# Designing a minibinder against TsaB

The target is the bacterial tRNA threonylcarbamoyladenosine biosynthesis protein TsaB.

Target sequence: MFLFINTARKNKIEVALFDINKNNKIKILNKMTSRAKSDKLLIIIDKLLQKEKASLGKLKRIFVVNGPGPFTAVRMAIATANTLAYGLNIPVRGVKFEKNKNIENLIKFYCQPLKDMKIKKYVKPREDFDFYSKFK

Starting binder sequence: MSLEEAFELARKMIKLFEIIKGDEDDPVEREKIEKAFDIMENPENLEEELEDLVEFVEEHFPEKLEKVREVADEIRELA

A model of the two together, with the target as the first chain:
Amino acid sequence: MFLFINTARKNKIEVALFDINKNNKIKILNKMTSRAKSDKLLIIIDKLLQKEKASLGKLKRIFVVNGPGPFTAVRMAIATANTLAYGLNIPVRGVKFEKNKNIENLIKFYCQPLKDMKIKKYVKPREDFDFYSKFK
Amino acid sequence: MSLEEAFELARKMIKLFEIIKGDEDDPVEREKIEKAFDIMENPENLEEELEDLVEFVEEHFPEKLEKVREVADEIRELA
């Protein structure tokens, strides 16, 4: 079971629990989209996990969108993901935000195949683009 | 640690960053906030990074130092 976190879409929190089968097919177990600021992220993740408590196998990896996107929202999501991954002793991986992809397509395109992914213990923000800088 | 303990650690880490957070529209404050986030980049070095963060806050945000120290001590008790 895997956790996906995205706060790069302005004024939205998008989170999902998903599985990947042996054929690299994505199964969305639960998802939540909320109009909320990033200070609500942990509350929304907790609600997402509560719905799946009976099937709580170990979280195996966390995926967090690390940009481009709003500075504070993205950095707080990264800090949340890195800290949860550290406490649970699981890998974490960055995902590129693309405004034209919904949550399911971001997962489908960027969270597989697992075998080709390096194991990382923390994620950094993306440095190649910052939406906030472009509009100043 | 347990899922519950990992959530509590995450709450404390977010509280630290919210105490330090300034106006993100101000380029000077944004640069300081970015540096504070970078200090806490790799949670495996948490004790050293907490010490570095407290020194950074003492130099750049002395009015926030007491609150940051309190939360840093709470994090040390969890870890």

All structures and binding outcomes here come from prediction, not from measurement.

## Trial 1: M1Q, N42Q, E44Y

In the binder's loops, Met1 makes a backbone hydrogen bond to target Gly87, Asn42 touches Tyr122, and Glu44 lies against Tyr86 and forms a salt bridge with Lys121. With M1Q, N42Q and E44Y, the design is predicted to be a poorer binder than the running best.

Neither glutamine holds a steady contact, and Tyr44 keeps only target Tyr86. The missing salt bridge may contribute, but the mutations are not tested separately.

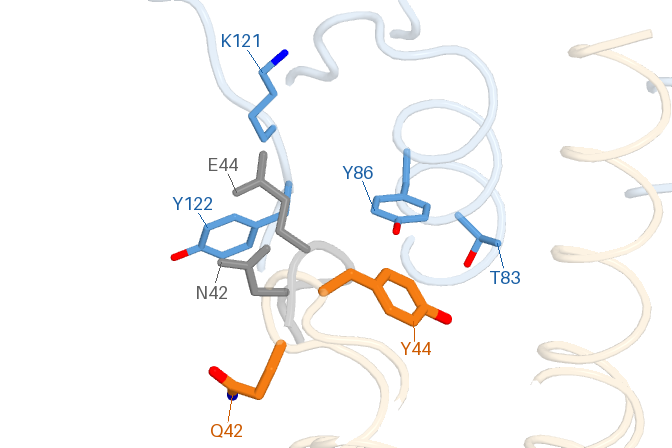
E44Y and N42Q (old side chains gray, new ones orange) with target Thr83, Tyr86, Lys121 and Tyr122 (blue). In every panel, a dashed line is a polar contact in that particular model; the text follows the consensus of the predictions, so the two can differ.

## Trial 2: E24K

Binder loop residue Glu24 hydrogen-bonds to target Thr72, including its backbone. When E24K is introduced, the modelled complex is about as tight as before, and the mutation is not kept.

Lys24 finds no lasting partner, which suggests that these hydrogen bonds add little, perhaps because water can replace them.

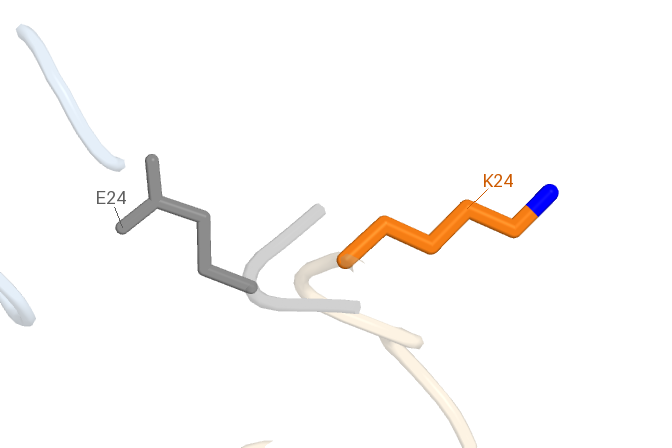
E24K, with the old binder laid onto the new pose and no target residue near enough to draw.

## Trial 3: F7N, N42L

Phe7, in binder helix 1, nestles among target Leu42, Ile45, Asp46, Leu49 and Leu84, while loop residue Asn42 touches Tyr122. With F7N and N42L, this design is predicted to bind far more weakly than the running best.

Binder Leu42 still meets target Tyr122, but Asn7 reaches only Leu56. The likeliest cause is that a small polar side chain leaves this largely hydrophobic patch unfilled, although F7N is not tested alone.

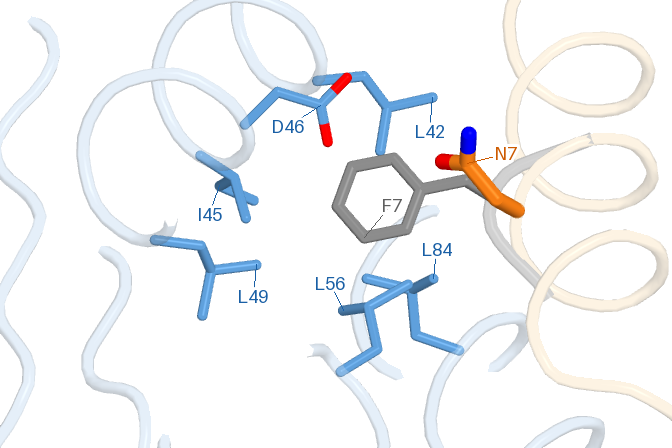
F7N with target Leu42, Ile45, Asp46, Leu49, Leu56 and Leu84.

## Trial 4: F17I, E18L, P43R

In binder helix 1, Phe17 touches target Met76 and Ala79, and Glu18 touches Met76. Loop residue Pro43 rests on target Asn82 and Tyr86. After F17I, E18L and P43R, the predicted interaction is essentially undisturbed, and the running best stays.

Ile17 and Leu18 both contact target Met76, while Arg43 lies along Tyr86 and Tyr122. The new packing may roughly replace the old.

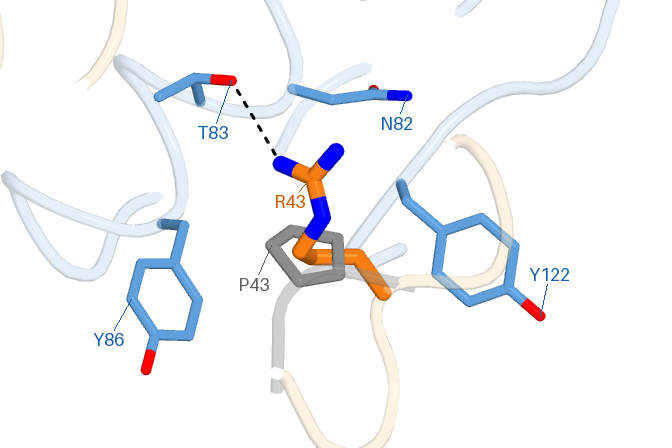
P43R with target Asn82, Thr83, Tyr86 and Tyr122.

## Trial 5: E18P

Glu18, in binder helix 1, leans on target Met76. As a result of E18P, predicted affinity toward the target drops.

Pro18 has no steady contact, and binder Arg30 and Glu34 come away from target Phe71. Leucine was tolerated here alongside other mutations, so the trouble is probably proline itself, which lacks the backbone NH that a helix uses for hydrogen bonding.

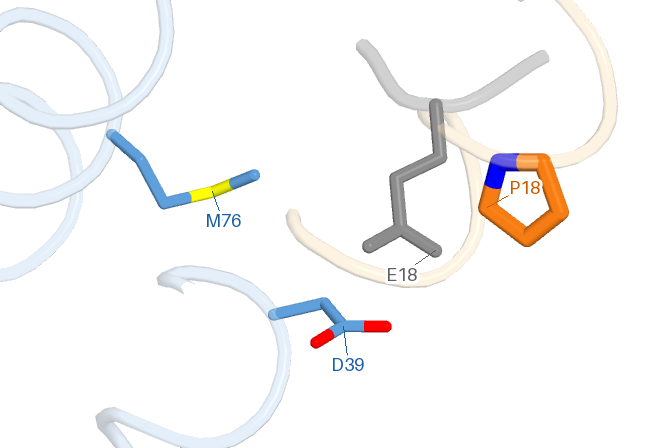
E18P with target Asp39 and Met76.

## Trial 6: P43R

Binder Pro43, the loop residue against target Asn82 and Tyr86, now changes alone. P43R gives a binder expected to be on par with the running best, and it is not carried forward.

Arg43 only grazes target Tyr122, while binder Glu41 picks up Pro125. The proline's packing appears dispensable.

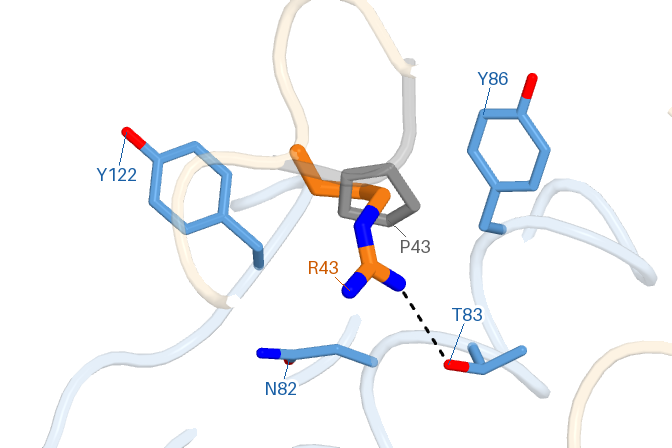
P43R beside target Asn82, Thr83, Tyr86 and Tyr122.

## Trial 7: F17L, F37Y

Binder Phe17, in helix 1, covers target Met76 and Ala79, and Phe37, in helix 2, meets Phe71 and Arg75. When F17L and F37Y are introduced, the modelled complex is tighter, and this design becomes the running best.

Leu17 keeps target Met76, and Tyr37 keeps Arg75. Binder Glu34 gains a salt bridge to Arg75, and Glu24 reaches target Phe71. The benefit may come from these neighbors settling differently, and neither mutation can be credited alone.

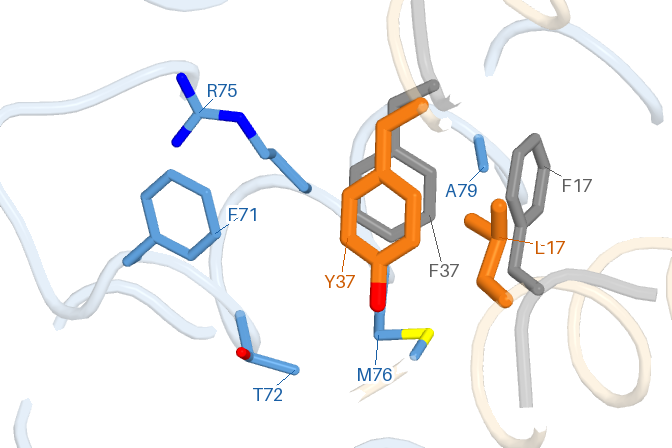
F37Y and F17L with target Phe71, Thr72, Arg75, Met76 and Ala79.

## Trial 8: F7W

Phe7 of binder helix 1 occupies the patch formed by target Leu42, Ile45, Asp46, Leu49 and Leu84. The F7W design is computed to bind more strongly than the running best, and replaces it.

Trp7 retains target Leu42, Ile45 and Asp46 and trades Leu49 and Leu84 for Leu56. The larger ring system plausibly covers the nonpolar surface better, consistent with the poor showing of the design carrying asparagine here.

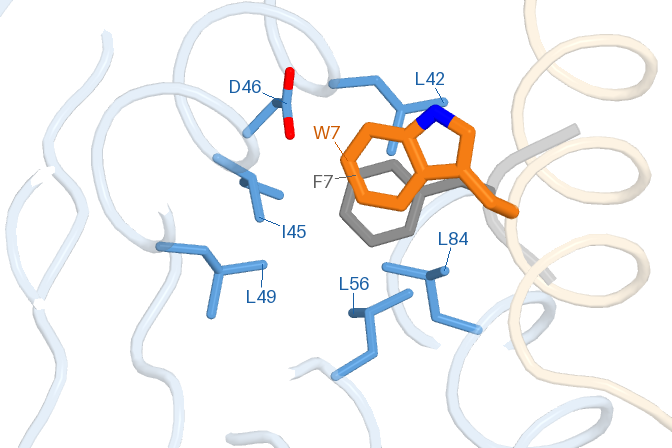
F7W with target Leu42, Ile45, Asp46, Leu49, Leu56 and Leu84.

## Trial 9: M13Q

Met13, in binder helix 1, now only brushes target Ala79 and Thr83. Due to M13Q, the predicted interaction is undermined.

Gln13 stays faintly in touch with Thr83, and binder Glu41 loses its salt bridge to target Lys124. A polar amide may be costly to shield from water here, but such light contacts do not fully explain the result.

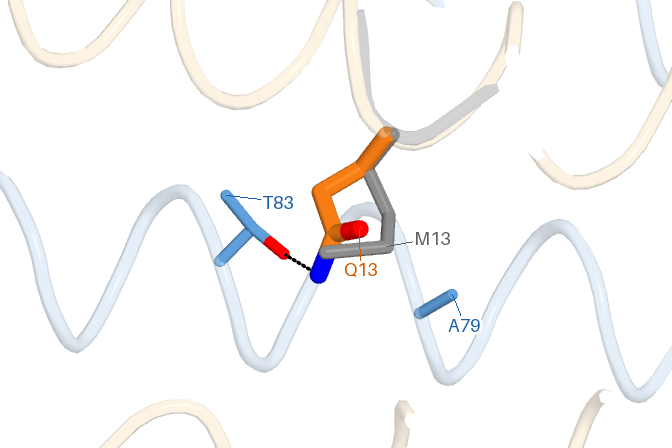
M13Q with target Ala79 and Thr83.

## Trial 10: A10N, E44A

Ala10, in binder helix 1, fits against target Leu42, Thr83 and Leu84, and loop residue Glu44 touches Tyr86 and pairs with Lys121. As a result of A10N and E44A, much of the predicted affinity is lost.

Asn10 hydrogen-bonds to the backbone of target Thr80, but binder Ile14 lifts off Leu42 and Thr80. Ala44 keeps Tyr86 and cannot form the salt bridge. Crowding at position 10 and the missing charge could both contribute.

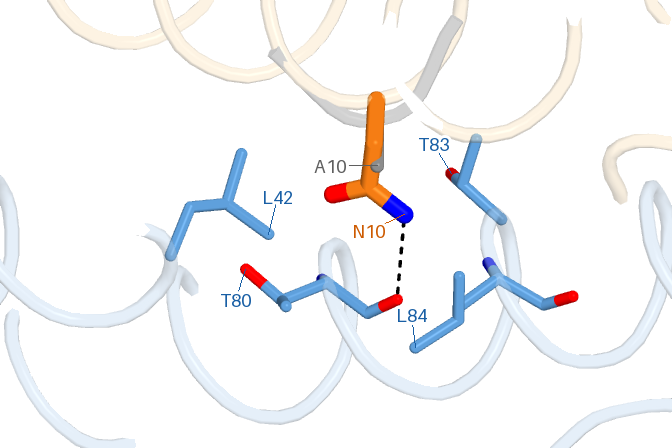
A10N with target Leu42, Thr80, Thr83 and Leu84.

## Trial 11: L9E

Leu9, in binder helix 1, lies against target Thr83 and Tyr86. With L9E, the binder is predicted to be on par with the running best, which stays unchanged.

Glu9 keeps Thr83 and lets go of Tyr86. The position is probably exposed enough for a charged group to remain in water.

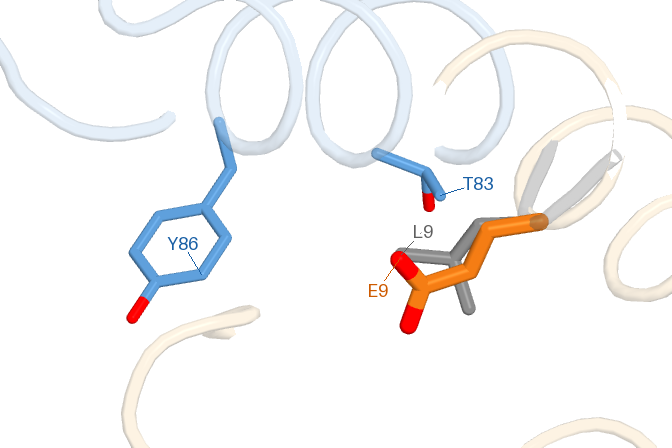
L9E with target Thr83 and Tyr86.

## Trial 12: A6S, E41H

Binder Ala6, in helix 1, sits on target Gly87 and Leu88. Glu41, in helix 2, touches target Tyr122 and forms a salt bridge with Lys124. When A6S and E41H are introduced, the modelled complex is weaker.

Both new residues preserve the packing, and Ser6 adds a hydrogen bond to the Gly87 backbone, but His41 lacks the salt bridge. That loss, or the cost of burying a hydroxyl, may outweigh the new bond.

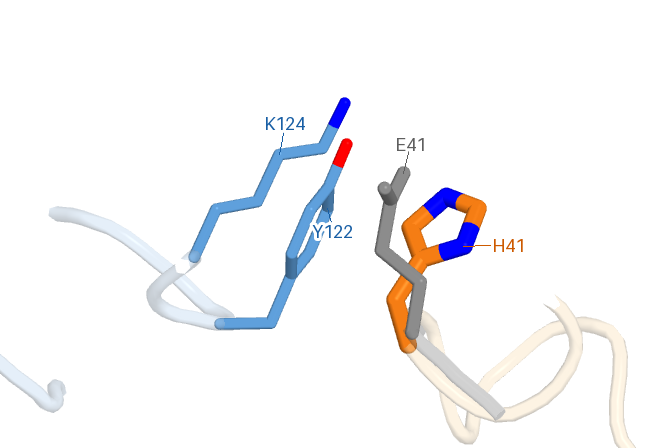
E41H with target Tyr122 and Lys124.

## Trial 13: K21M

Binder loop residue Lys21 rests against target Thr72. The K21M design is expected to bind more weakly than the running best.

Met21 still touches Thr72, while binder Tyr37 shifts from target Phe71 to Pro125. The lysine's charge may matter, but the contacts offer no clear explanation.

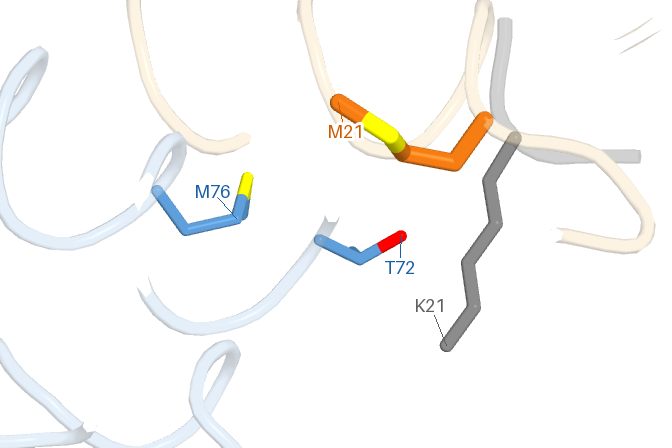
K21M with target Thr72 and Met76.

## Trial 14: M1N, A10W

Met1, at the binder's N-terminus, touches target Gly87, and Ala10 of helix 1 faces Leu42, Thr83 and Leu84. Due to M1N and A10W, the predicted interaction is severely undermined.

The binder can no longer be placed reliably, so its new contacts are unknown. Tryptophan probably cannot fit in the alanine's space, in keeping with trial 10, although M1N may share the blame.

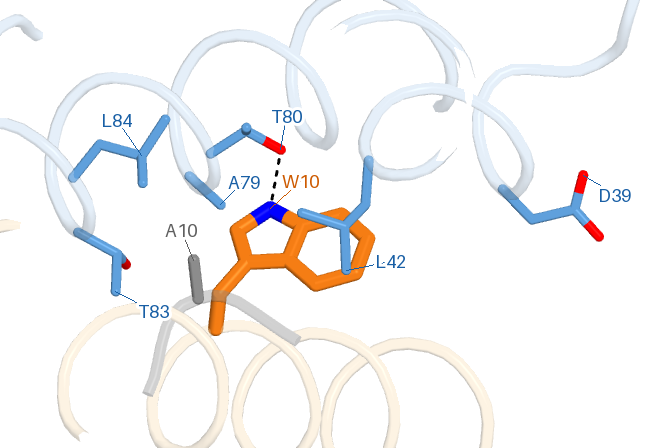
A10W with target Asp39, Leu42, Ala79, Thr80, Thr83 and Leu84.

## Trial 15: A6W

Ala6, in binder helix 1, lies close against target Gly87 and Leu88. As a result of A6W, predicted affinity falls sharply.

Trp6 contacts target Thr83, Tyr86 and Gly87 but leaves Leu88, while binder Met1 loses Gly87 and Leu9 loses Tyr86. The bulky ring likely disturbs the close seating of this end of the helix.

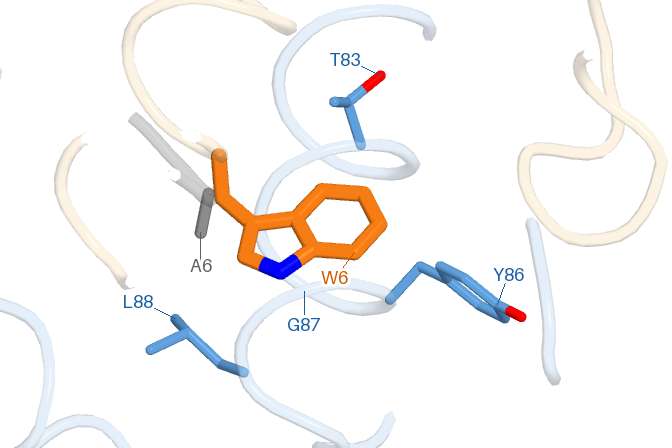
A6W with target Thr83, Tyr86, Gly87 and Leu88.

## Trial 16: L3P, L17I, E31R

In binder helix 1, Leu3 touches target Leu56 and Gly57, and Leu17 touches Met76. Glu31, in helix 2, has no steady partner. With L3P, L17I and E31R, the design is predicted to be a better binder than the running best, and all three are kept.

Pro3 meets target Leu56 and Leu88, Ile17 keeps Met76, and Arg31 just skims Tyr132. Binder Met1 regains its backbone hydrogen bond to Gly87, though Glu41 loses its salt bridge to Lys124. Proline is generally tolerated in a helix's first turn, which may explain the contrast with E18P, but no mutation's share is isolated.

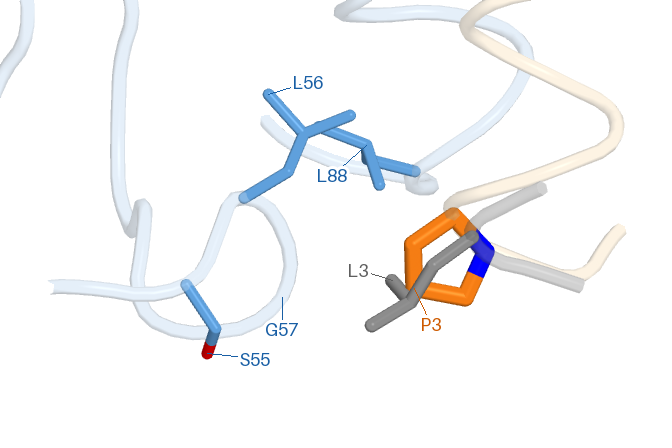
L3P with target Ser55, Leu56, Gly57 and Leu88.

## The best design

The best design carries L3P, F7W, F17I, E31R and F37Y, accumulated in trials 7, 8 and 16. It is predicted to bind far better than the starting design, and its interface is modelled with confidence.

Final sequence: MSPEEAWELARKMIKLIEIIKGDEDDPVERRKIEKAYDIMENPENLEEELEDLVEFVEEHFPEKLEKVREVADEIRELA

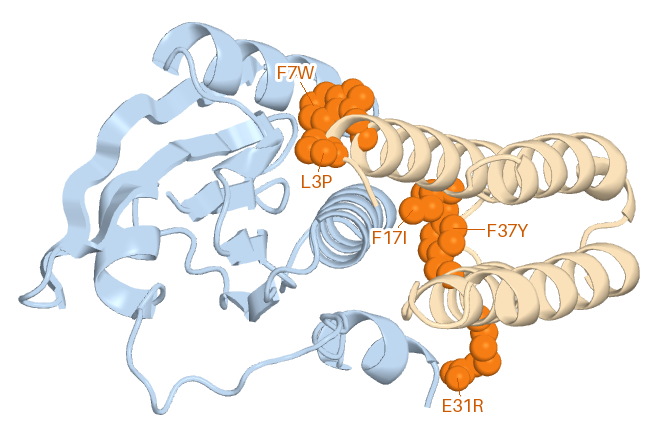
The whole final complex, with the target pale blue, the binder pale orange and side chains that differ from the start as orange spheres.

## What TsaB wants from a binder

The predictions favor a mostly nonpolar face on helix 1. Position 7 suits a large aromatic, with tryptophan the best tried, against target Leu42, Ile45 and Leu56. Positions 6 and 10 do best as alanine, close to target Thr83, Leu84, Gly87 and Leu88. Methionine is preferred to glutamine at 13, and binder Ile14 and Ile17 cover target Met76.

In helix 2 of the favored design, Tyr37 lies on target Phe71 and Arg75, and Asp38 pairs with Arg75. In the loops, the predictions support keeping binder Lys21 beside target Thr72 and, less certainly, Glu44 opposite Lys121. Positions 9, 24 and 43 tolerate the charged replacements tried.

The predictions argue against bulk at position 6, proline at 18 and, judging from combined mutations, a larger residue at 10 or a small polar one at 7. In these models, an added hydrogen bond at a tightly packed position does not ensure a better binder.